# Aromatic, Charged and Backbone Contacts on a Heme Oxygenase Surface

The target was the biliverdin-producing heme oxygenase of *Sphingobacterium*, an enzyme that opens the heme ring. The chosen site is built from helices and poses a mixed chemical problem. Greasy side chains (phenylalanine, leucine, methionine) lie beside lysines, glutamates and exposed backbone, so a binder must bury hydrophobic surface without stranding charges or hydrogen-bonding groups. The structures and the binding outcomes below were all computed, none measured, and each should be read as a prediction.

Target sequence: MNNQILKQQTQGFHDKIEQIMHADLLFKNRFTREHYKQLITHSYRYITAVLPKVKDDWKDLSKLLLQKQQALLVDLKHLHVEEVSSSLAINATSSYYKLGMIYIVLGAMLGNKMILNKLKQYPEFEGYPFAYLSEHQEQLSSLWKDFQTLINSLDSGQLQEVIRGAKDGYLLFGQQ

Starting binder, the first template: NSPSLGLFFGFPSDLDDLLEQLKKAVEVGSPDDTRFVLKNVLEVFDDAPEVKDIIEKLVEAKE

Structure prediction before any mutation:
């Protein structure tokens, strides 16, 4: 119920991110190092902007985001990308708005598995660390179940704040 | 045609939604891409017999 509503109301924003990130090129063997660099850079800027806003409300989930941020720094160093500053403006008003901003990171984990395993087949990506794409992959199933349980426990007002945060999160992710 | 990567930035909302996403991937994907997607989903949900049943039915429908 709540999870279906959340997905239905955010799917259009998610689909636009897939277009911006050139997701359709992955299975055509046309995903490039520049597309990969874009993925890593956008993910780093987003998580870096969100972390300080959510860490007091969602301590365990914030720990996961910090670990993903550290993984992104490994990948940025490998890519020879200078430090990427974030200027994303976030006016978070409730814990459930903040949960929505976390949702788009957690929701990417199944896609990250697909991207990781497909890019490992590309000769030009041989030797890449893929630290971000591989982070927390053993925890994916349990995080999915736990997140579904959490979202299903919300009342209507809390759910609407999650949806609002997720929509804004997708927009901020694509804003780079 | 390659399967949709609608899994990039969204959890399936439930098992029915996962089934629908996999059906689309099987319908539009090549046999190799289909096997790739199904293998990766099975690895995530390796302790879920209902996911295994879904995948077996999708493979049969493709054939």
């Amino acid at each position: 119920m709540n999870n279906q509503i959340l997905k239905q109301q955010t799917q259009g924003f998610h689909d636009k991110i897939e277009q911006i990130m050139h997701a359709d090129l992955l299975f055509k063997n046309r995903f490039t190092r520049e597309h990969y660099k874009q993925l890593i850079t956008h993910s780093y800027r987003y998580i870096t902007a969100v972390l300080p806003k959510v860490k007091d409300d969602w301590k365990d989930l914030s720990k996961l985001l910090l670990q993903k941020q550290q993984a992104l720094l490994v990948d940025l160093k490998h890519l020879h990308v200078e430090e990427v500053s974030s200027s994303l403006a976030i006016n978070a008003t409730s814990s459930y708005y903040k949960l929505g901003m976390i949702y788009i990171v957690l929701g990417a984990m199944l896609g990250n598995k697909m991207i990781l395993n497909k890019l490992k087949q590309y000769p030009e990506f041989e030797g890449y660390p893929f630290a971000y794409l591989s982070e927390h992959q053993e925890q994916l199933s349990s995080l999915w179940k736990d997140f579904q349980t959490l979202i299903n426990s919300l009342d209507s007002g809390q759910l609407q704040e999650v949806i609002r945060g997720a929509k804004d999160g997708y927009l901020l992710f694509g804003q780079q | 045609n390659s399967p949709s990567l609608g899994l990039f930035f969204g959890f399936p909302s439930d098992l029915d939604d996962l089934l629908e996403q996999l059906k689309k991937a099987v319908e539009v994907g090549s046999p190799d891409d289909t096997r790739f997607v199904l293998k990766n989903v099975l690895e995530v949900f390796d302790d879920a017999p209902e996911v295994k049943d879904i995948i077996e039915k999708l493979v049969e429908a493709k054939e």

In the starting model, the binder's N-terminal loop (residues 2–14) lay across the site, and its second helix ran beside the target's F27, K113 and N117. Each step tested swaps on the current template, which was replaced only when a variant was predicted to bind better.

## Step 1: P3->W + F11->I

Both swaps lay in the binder's loop. P3 rested on the target's F27, while F11 covered L106, G107, W144 and F147. Once P3->W + F11->I was in the sequence, predicted affinity was about the same, and the template stayed. W3 found no lasting partner. I11 still met G107 and W144 and added Y103, so a smaller hydrophobic side chain probably served nearly as well there.

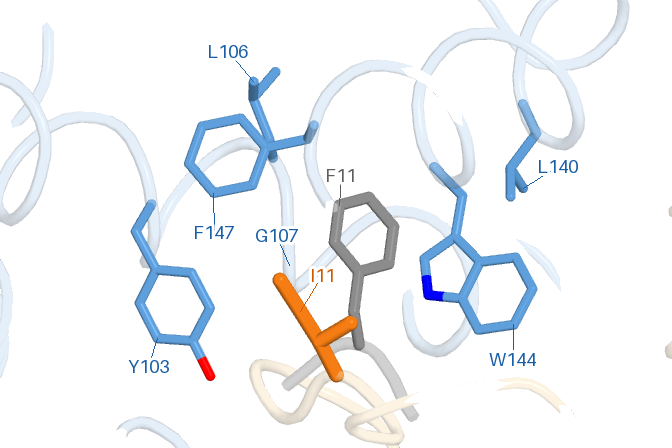
The binder's F11->I swap, with the old side chain gray, the new one orange, and the target's Y103, L106, G107, L140, W144 and F147 blue. Dashes in these pictures mark polar contacts in a single prediction; the text goes by what most predictions agree on, which may be fewer bonds.

## Step 2: G6->N + F8->V + E43->N

G6 made backbone hydrogen bonds to the target's H14 and E18. F8 sat among E18, A23, L26, G111 and I115, and E43, on the second helix, formed a salt bridge with K113. As long as G6->N + F8->V + E43->N was included, the binder was expected to underperform the template, which was kept. N6 had only marginal contact with H14 and E18, V8 kept only I115 from F8's packing, though it gained a backbone bond with G111, and N43 touched K113 without a salt bridge. Lost hydrophobic area and lost charge pairing are both plausible causes.

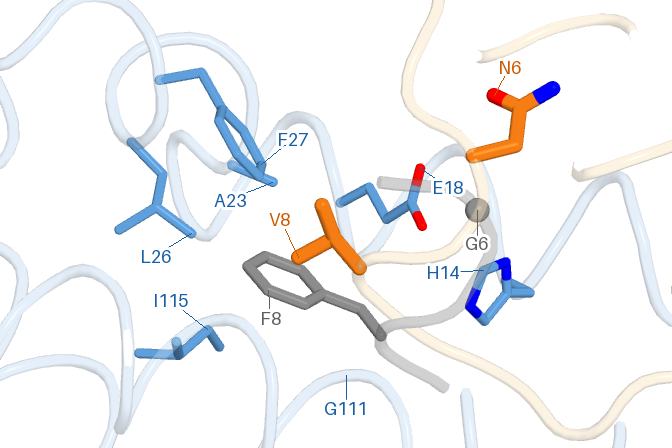
The binder's G6->N and F8->V swaps beside the target's H14, E18, A23, L26, F27, G111 and I115.

## Step 3: L5->F + S13->D + V51->I

L5 leaned on the target's F27. S13 touched N3, Q4 and K7 and held a backbone hydrogen bond to Q148, whereas V51, on the third helix, touched nothing. L5->F + S13->D + V51->I likely made the binder looser than the template in the model, so the template stood. F5 still met F27, and I51 remained without contacts. D13 kept the Q148 bond but lost K7, despite the opposite charges. F8 also lost contacts with E18 and A23, but the contacts do not single out a cause.

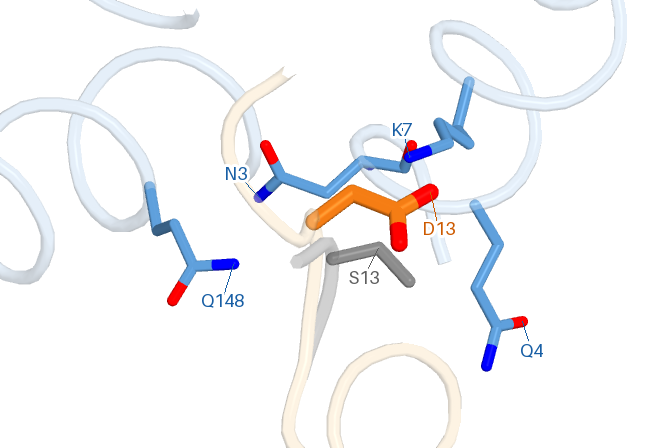
The binder's S13->D swap beside the target's N3, Q4, K7 and Q148.

## Step 4: D17->K + E43->D + F45->Y

D17, on the first helix, paired with the target's K7, E43 paired with K113, and F45 lay against W144. It was binding to the target that was assessed, and the variant was predicted to bind far less strongly than the template, which was retained. The binder could not be placed reliably, so no new contacts can be read. One likely contributor is K17, which would set a positive charge near K7, though the three swaps were not separated.

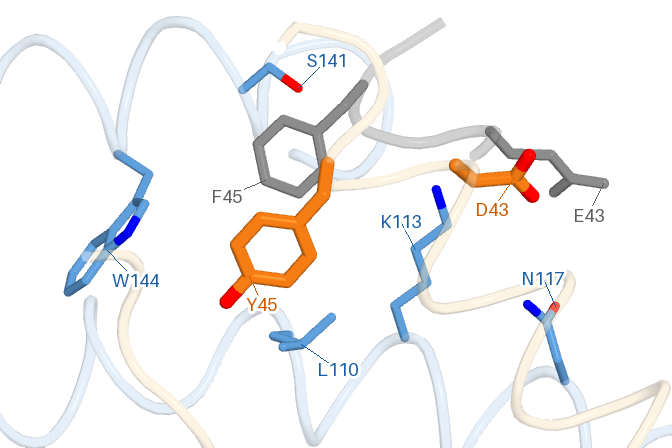
The binder's E43->D and F45->Y swaps beside the target's L110, K113, N117, S141 and W144.

## Step 5: G10->A + F11->M + S13->A

G10 shared a backbone hydrogen bond with the target's G107. F11 covered L106, G107, W144 and F147, and S13 lay by N3, Q4 and K7 with its backbone bonded to Q148. Swapped into the template, G10->A + F11->M + S13->A was predicted to boost binding, and the variant became the new template. A10 now touched H14. M11 reached M109, L110 and L140 while keeping G107 and W144, and A13 kept all of S13's contacts, which suggests that the serine hydroxyl was not needed. Which swap brought the gain is unresolved.

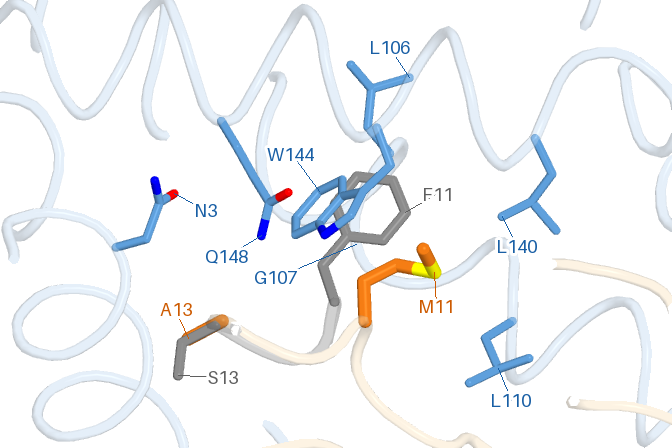
The binder's F11->M and S13->A swaps beside the target's N3, L106, G107, L110, L140, W144 and Q148.

## Step 6: P3->W + D14->E + F36->E

P3 had no lasting contact in this template. D14 hydrogen-bonded to the target's Q4, and F36, on the second helix, covered F27, M114, N117 and K118. The computed verdict on P3->W + D14->E + F36->E was strongly destabilizing for binding, and the template was unchanged. No dependable placement emerged. E36 would bring a negative charge to a patch containing F27 and M114, a probable mismatch even with K118 nearby.

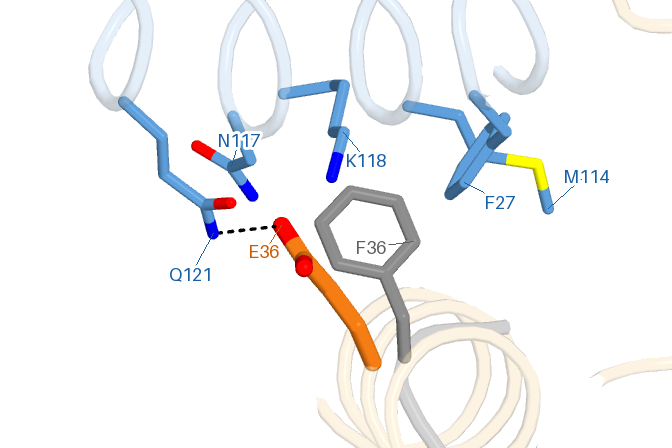
The binder's F36->E swap beside the target's F27, M114, N117, K118 and Q121.

## Step 7: A10->Q + M11->F + E43->D

A10 touched the target's H14, M11 lay among G107, M109, L110, L140 and W144, and E43 paired with K113. Once A10->Q + M11->F + E43->D was in the sequence, predicted affinity stayed about the same, and the template was kept. Q10 hydrogen-bonded to T10 and Y103, F11 took up Y103, L106 and F147, and D43 preserved the salt bridge. These gains were probably offset by losses elsewhere in the loop, including F9's backbone bond with G111.

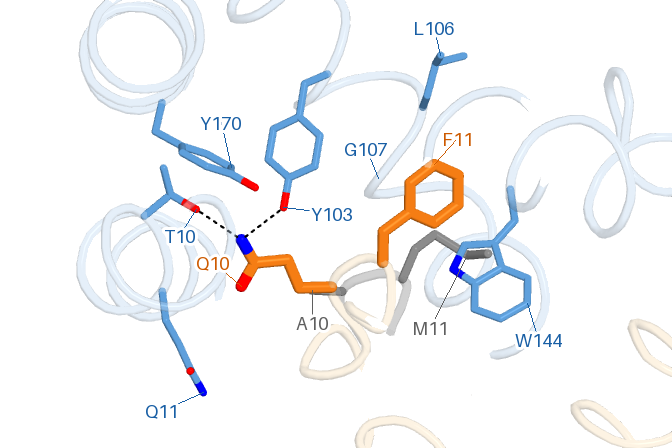
The binder's A10->Q and M11->F swaps beside the target's T10, Q11, Y103, L106, G107, W144 and Y170.

## Step 8: L7->F + N40->Q

L7 nestled against the target's A23, L26 and I115. N40, on the second helix, met K113 and M114 and hydrogen-bonded to N117. With L7->F + N40->Q included, the binder was expected to track the template closely, and the template remained. F7 exchanged L26 for M21, while Q40 kept the N117 bond and also packed against that residue. Both swaps preserved the type of side chain, which probably explains the small effect.

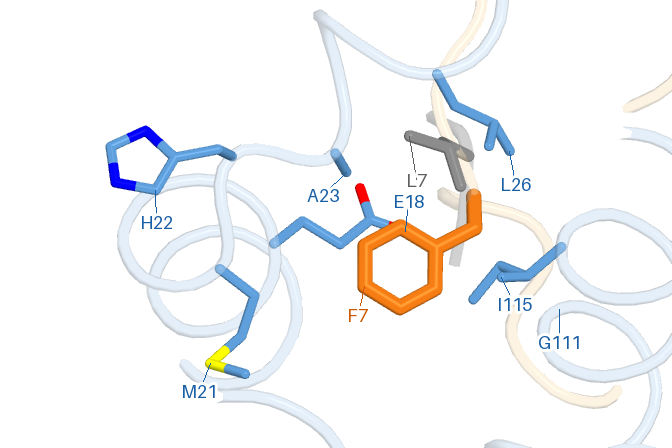
The binder's L7->F swap beside the target's E18, M21, H22, A23, L26, G111 and I115.

## Step 9: F9->W + Q21->L + E43->Y

F9 packed against the target's L110 and M114 and shared a backbone bond with G111. Q21, on the first helix, hydrogen-bonded to K7, and E43 paired with K113. F9->W + Q21->L + E43->Y likely made the binder much looser than the template, by prediction, so the template stood. The complex had no trustworthy placement. Losing the negative charge opposite K113 may have contributed, but the larger ring at position 9 cannot be excluded.

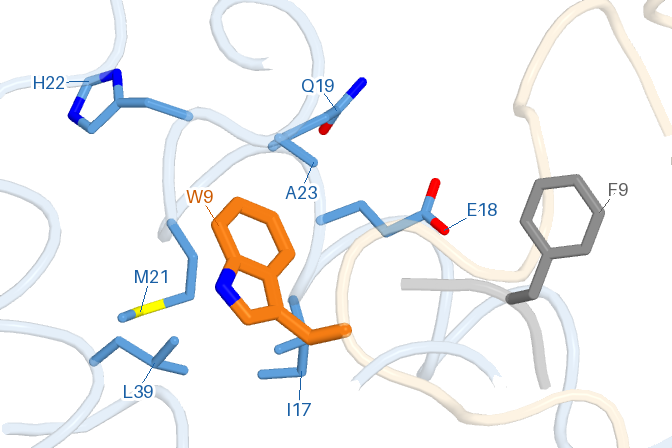
The binder's F9->W swap, laid onto the earlier design's pose, beside the target's I17, E18, Q19, M21, H22, A23 and L39.

## Step 10: L5->F + D14->E + F36->H

L5 met the target's F27, D14 hydrogen-bonded to Q4, and F36 covered F27, M114, N117 and K118. Binding was again what was assessed, and the variant was predicted to bind far less strongly than the template, which was kept. Its position on the target was too uncertain to interpret. Histidine is more polar than phenylalanine and probably suited the greasy part of this patch poorly, but D14->E was present here as it had been beside F36->E.

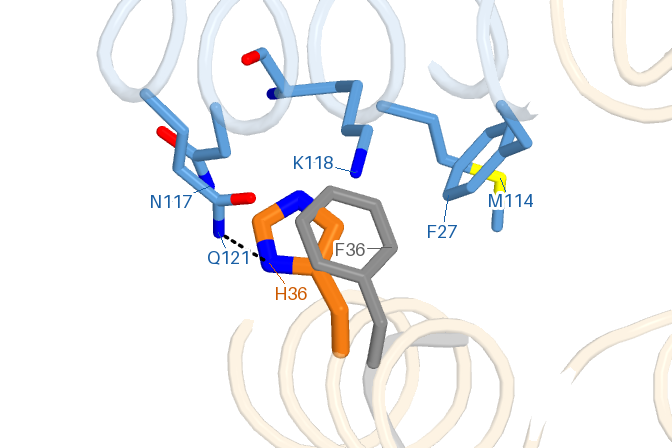
The binder's F36->H swap beside the target's F27, M114, N117, K118 and Q121.

## Step 11: M11->F + F45->Y

M11 lay among the target's G107, M109, L110, L140 and W144, while F45 just grazed S141. Swapped into the template, M11->F + F45->Y was not predicted to alter binding appreciably, and the template stayed. F11 retained every contact of M11, and Y45 had none that lasted. Both residues at 11 are large and hydrophobic, which probably makes them interchangeable here.

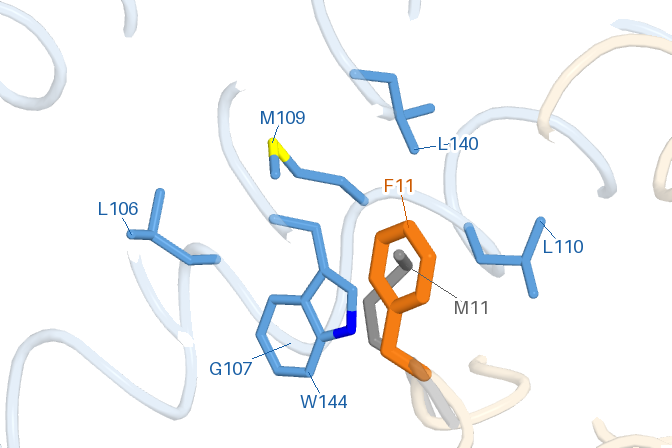
The binder's M11->F swap beside the target's L106, G107, M109, L110, L140 and W144.

## Step 12: F36->V + E43->D

F36 covered the target's F27, M114, N117 and K118, and E43 paired with K113. The modelled verdict on F36->V + E43->D was strongly destabilizing for binding, so the template was retained. V36 kept only F27, and D43 hardly met K113. Because E43->D had been tolerated in step 7, the smaller side chain at 36 is the likelier cause, though this pair does not prove it.

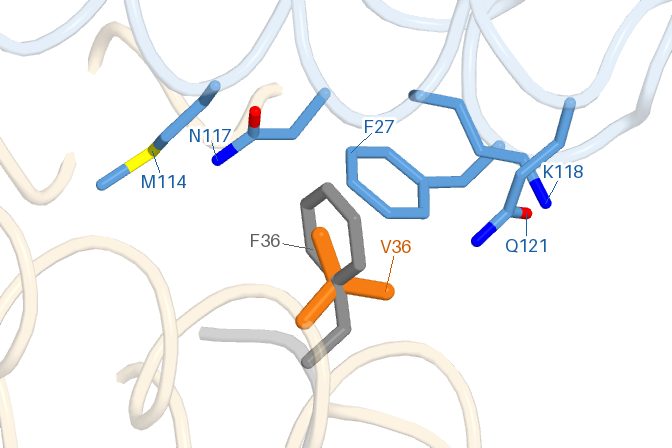
The binder's F36->V swap beside the target's F27, M114, N117, K118 and Q121.

## Step 13: L7->F + L19->K

L7 touched the target's A23, L26 and I115; L19, on the first helix, touched nothing. Once L7->F + L19->K was in the sequence, predicted affinity was higher, and this variant became the template. F7 now lay against A23, D24 and F27, while K19 still had no partner. Aromatic packing with F27 may have helped, yet L7->F had made little difference beside N40->Q, so the contacts leave the gain partly unexplained.

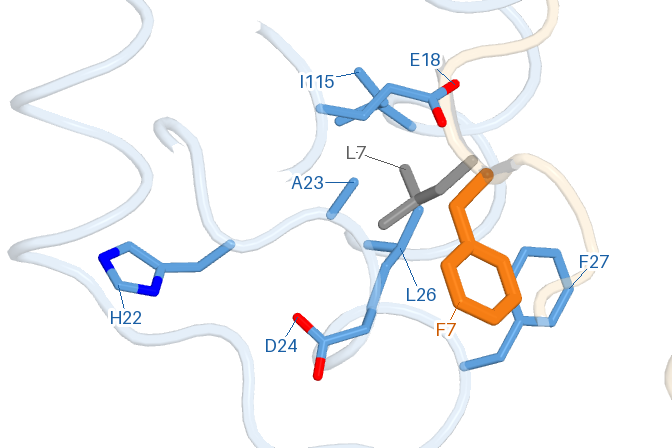
The binder's L7->F swap beside the target's E18, H22, A23, D24, L26, F27 and I115.

## Step 14: F7->V + F9->Y + F36->D

F7 met the target's A23, D24 and F27. F9 touched L110 and shared a backbone bond with G111, and F36 covered F27, M114, N117 and K118. As long as F7->V + F9->Y + F36->D was included, the binder was expected to fall far behind the template, which stood. V7 still found hydrophobic neighbors, and Y9 kept L110 but not the G111 bond. D36 exchanged its whole patch for a hydrogen bond to Q121, probably a poor trade for lost hydrophobic contact.

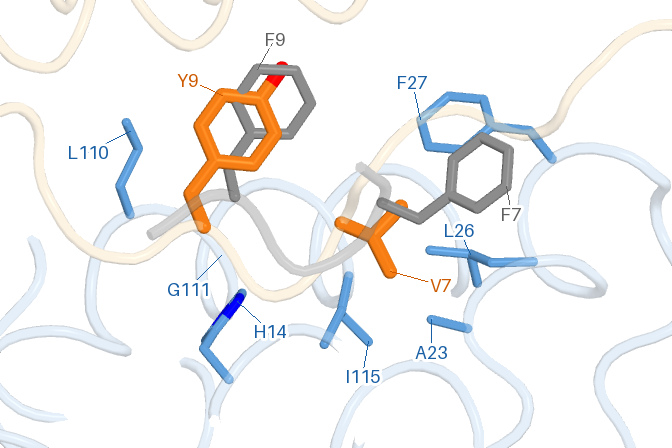
The binder's F7->V and F9->Y swaps beside the target's H14, A23, L26, F27, L110, G111 and I115.

## Step 15: G29->I + N40->Q + I54->E

G29, in a loop, and I54, on the third helix, had no lasting contacts. N40 met the target's K113, M114 and N117, with a hydrogen bond to N117. G29->I + N40->Q + I54->E likely made the binder tighter than the template, by prediction, and the variant replaced it. I29 now reached F27, Q40 repeated N40's contacts, and E54 remained free. Added hydrophobic contact at F27 is a reasonable explanation, although the swaps were not tested apart.

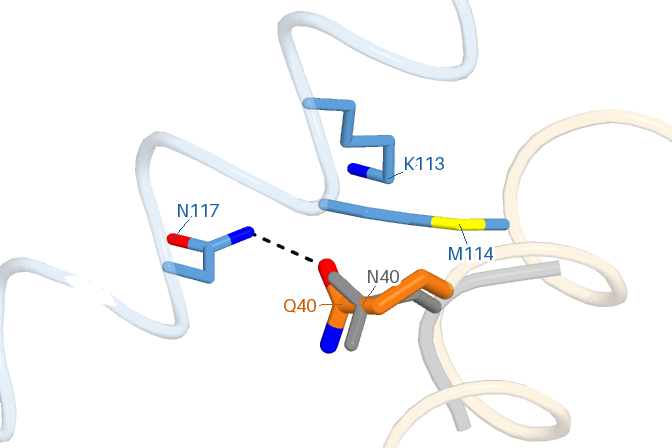
The binder's N40->Q swap beside the target's K113, M114 and N117.

## Step 16: S2->N + P3->K + V59->I

S2 lay by the target's D24 and hydrogen-bonded to K28; P3 and V59, the latter on the third helix, had no steady partners. Binding was assessed once more, and the variant was predicted to bind about as strongly as the template, which was kept. None of the three new residues held a lasting contact. The S2 contacts were therefore probably dispensable, at least in this combination.

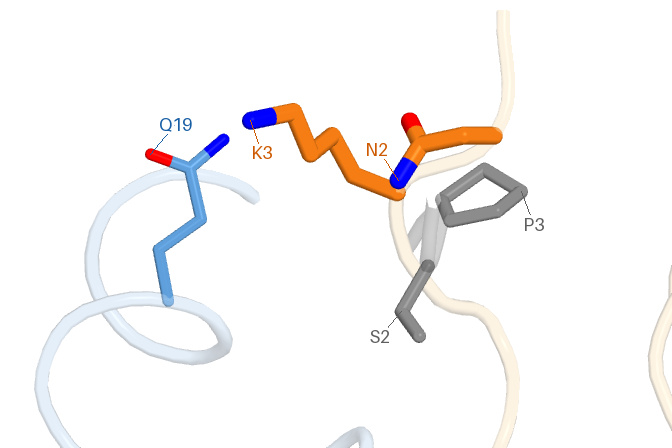
The binder's S2->N and P3->K swaps beside the target's Q19, with the old binder laid onto the new pose.

## Step 17: A10->L + E43->R + V44->S

A10 touched the target's H14 and made backbone bonds with H14 and G107. E43 paired with K113, and V44, beside it on the helix, packed among L110, K113, L140 and S141. Swapped into the template, A10->L + E43->R + V44->S was predicted to impair binding severely, and the template stayed. L10 gained K7 and Q11 but lost both backbone bonds, R43 had no lasting contact, and S44 kept only K113 and L140. Repulsion between R43 and K113 is a likely contributor.

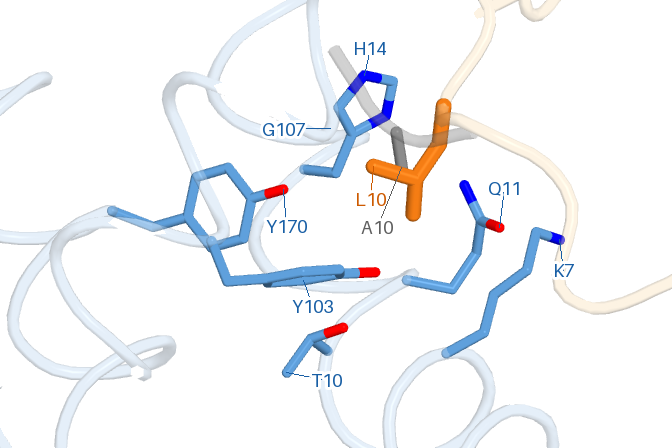
The binder's A10->L swap beside the target's K7, T10, Q11, H14, Y103, G107 and Y170.

## The best design

The variant from step 15 remained the best. It carried L7->F, G10->A, F11->M, S13->A, L19->K, G29->I, N40->Q and I54->E, and was predicted to bind far better than the starting binder.

Final sequence: NSPSLGFFFAMPADLDDLKEQLKKAVEVISPDDTRFVLKQVLEVFDDAPEVKDEIEKLVEAKE

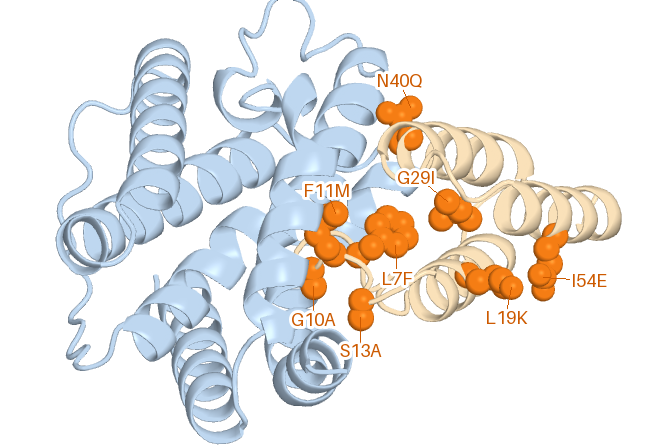
The whole final complex, with the target pale blue, the binder pale orange, and the side chains that differ from the start shown as orange spheres.

## What this target wants from a binder

The predictions most consistently favored phenylalanine at binder position 36, against the target's F27, N117 and K118. Glutamate, histidine, valine and aspartate there all appeared in variants predicted to be far worse, though always with other swaps. The loop also favored hydrophobic side chains: phenylalanine at 8, and phenylalanine or methionine at 11. Phenylalanine at 7 and isoleucine at 29 belonged to improved combinations, both near F27. Tryptophan and tyrosine at 9 fared badly only in company, so phenylalanine is the cautious choice.

Position 43 favored a negative charge facing K113. Aspartate could serve, while neutral or positive replacements accompanied losses. An acid at 17 facing K7 and a hydrophobic residue at 44 are sensible to keep, on thinner evidence. At 40, asparagine and glutamine both hydrogen-bonded to N117.

The loop's backbone bonds to H14, E18, G107 and Q148 also deserve protection. Alanine suited positions 10 and 13 within an improved set; glutamine at 10 was tolerated, whereas leucine there coincided with lost backbone bonds. Positions 3 and 59 appeared permissive. Above all, the predictions advise against placing charge or small side chains at 36, or positive charge opposite the target's lysines.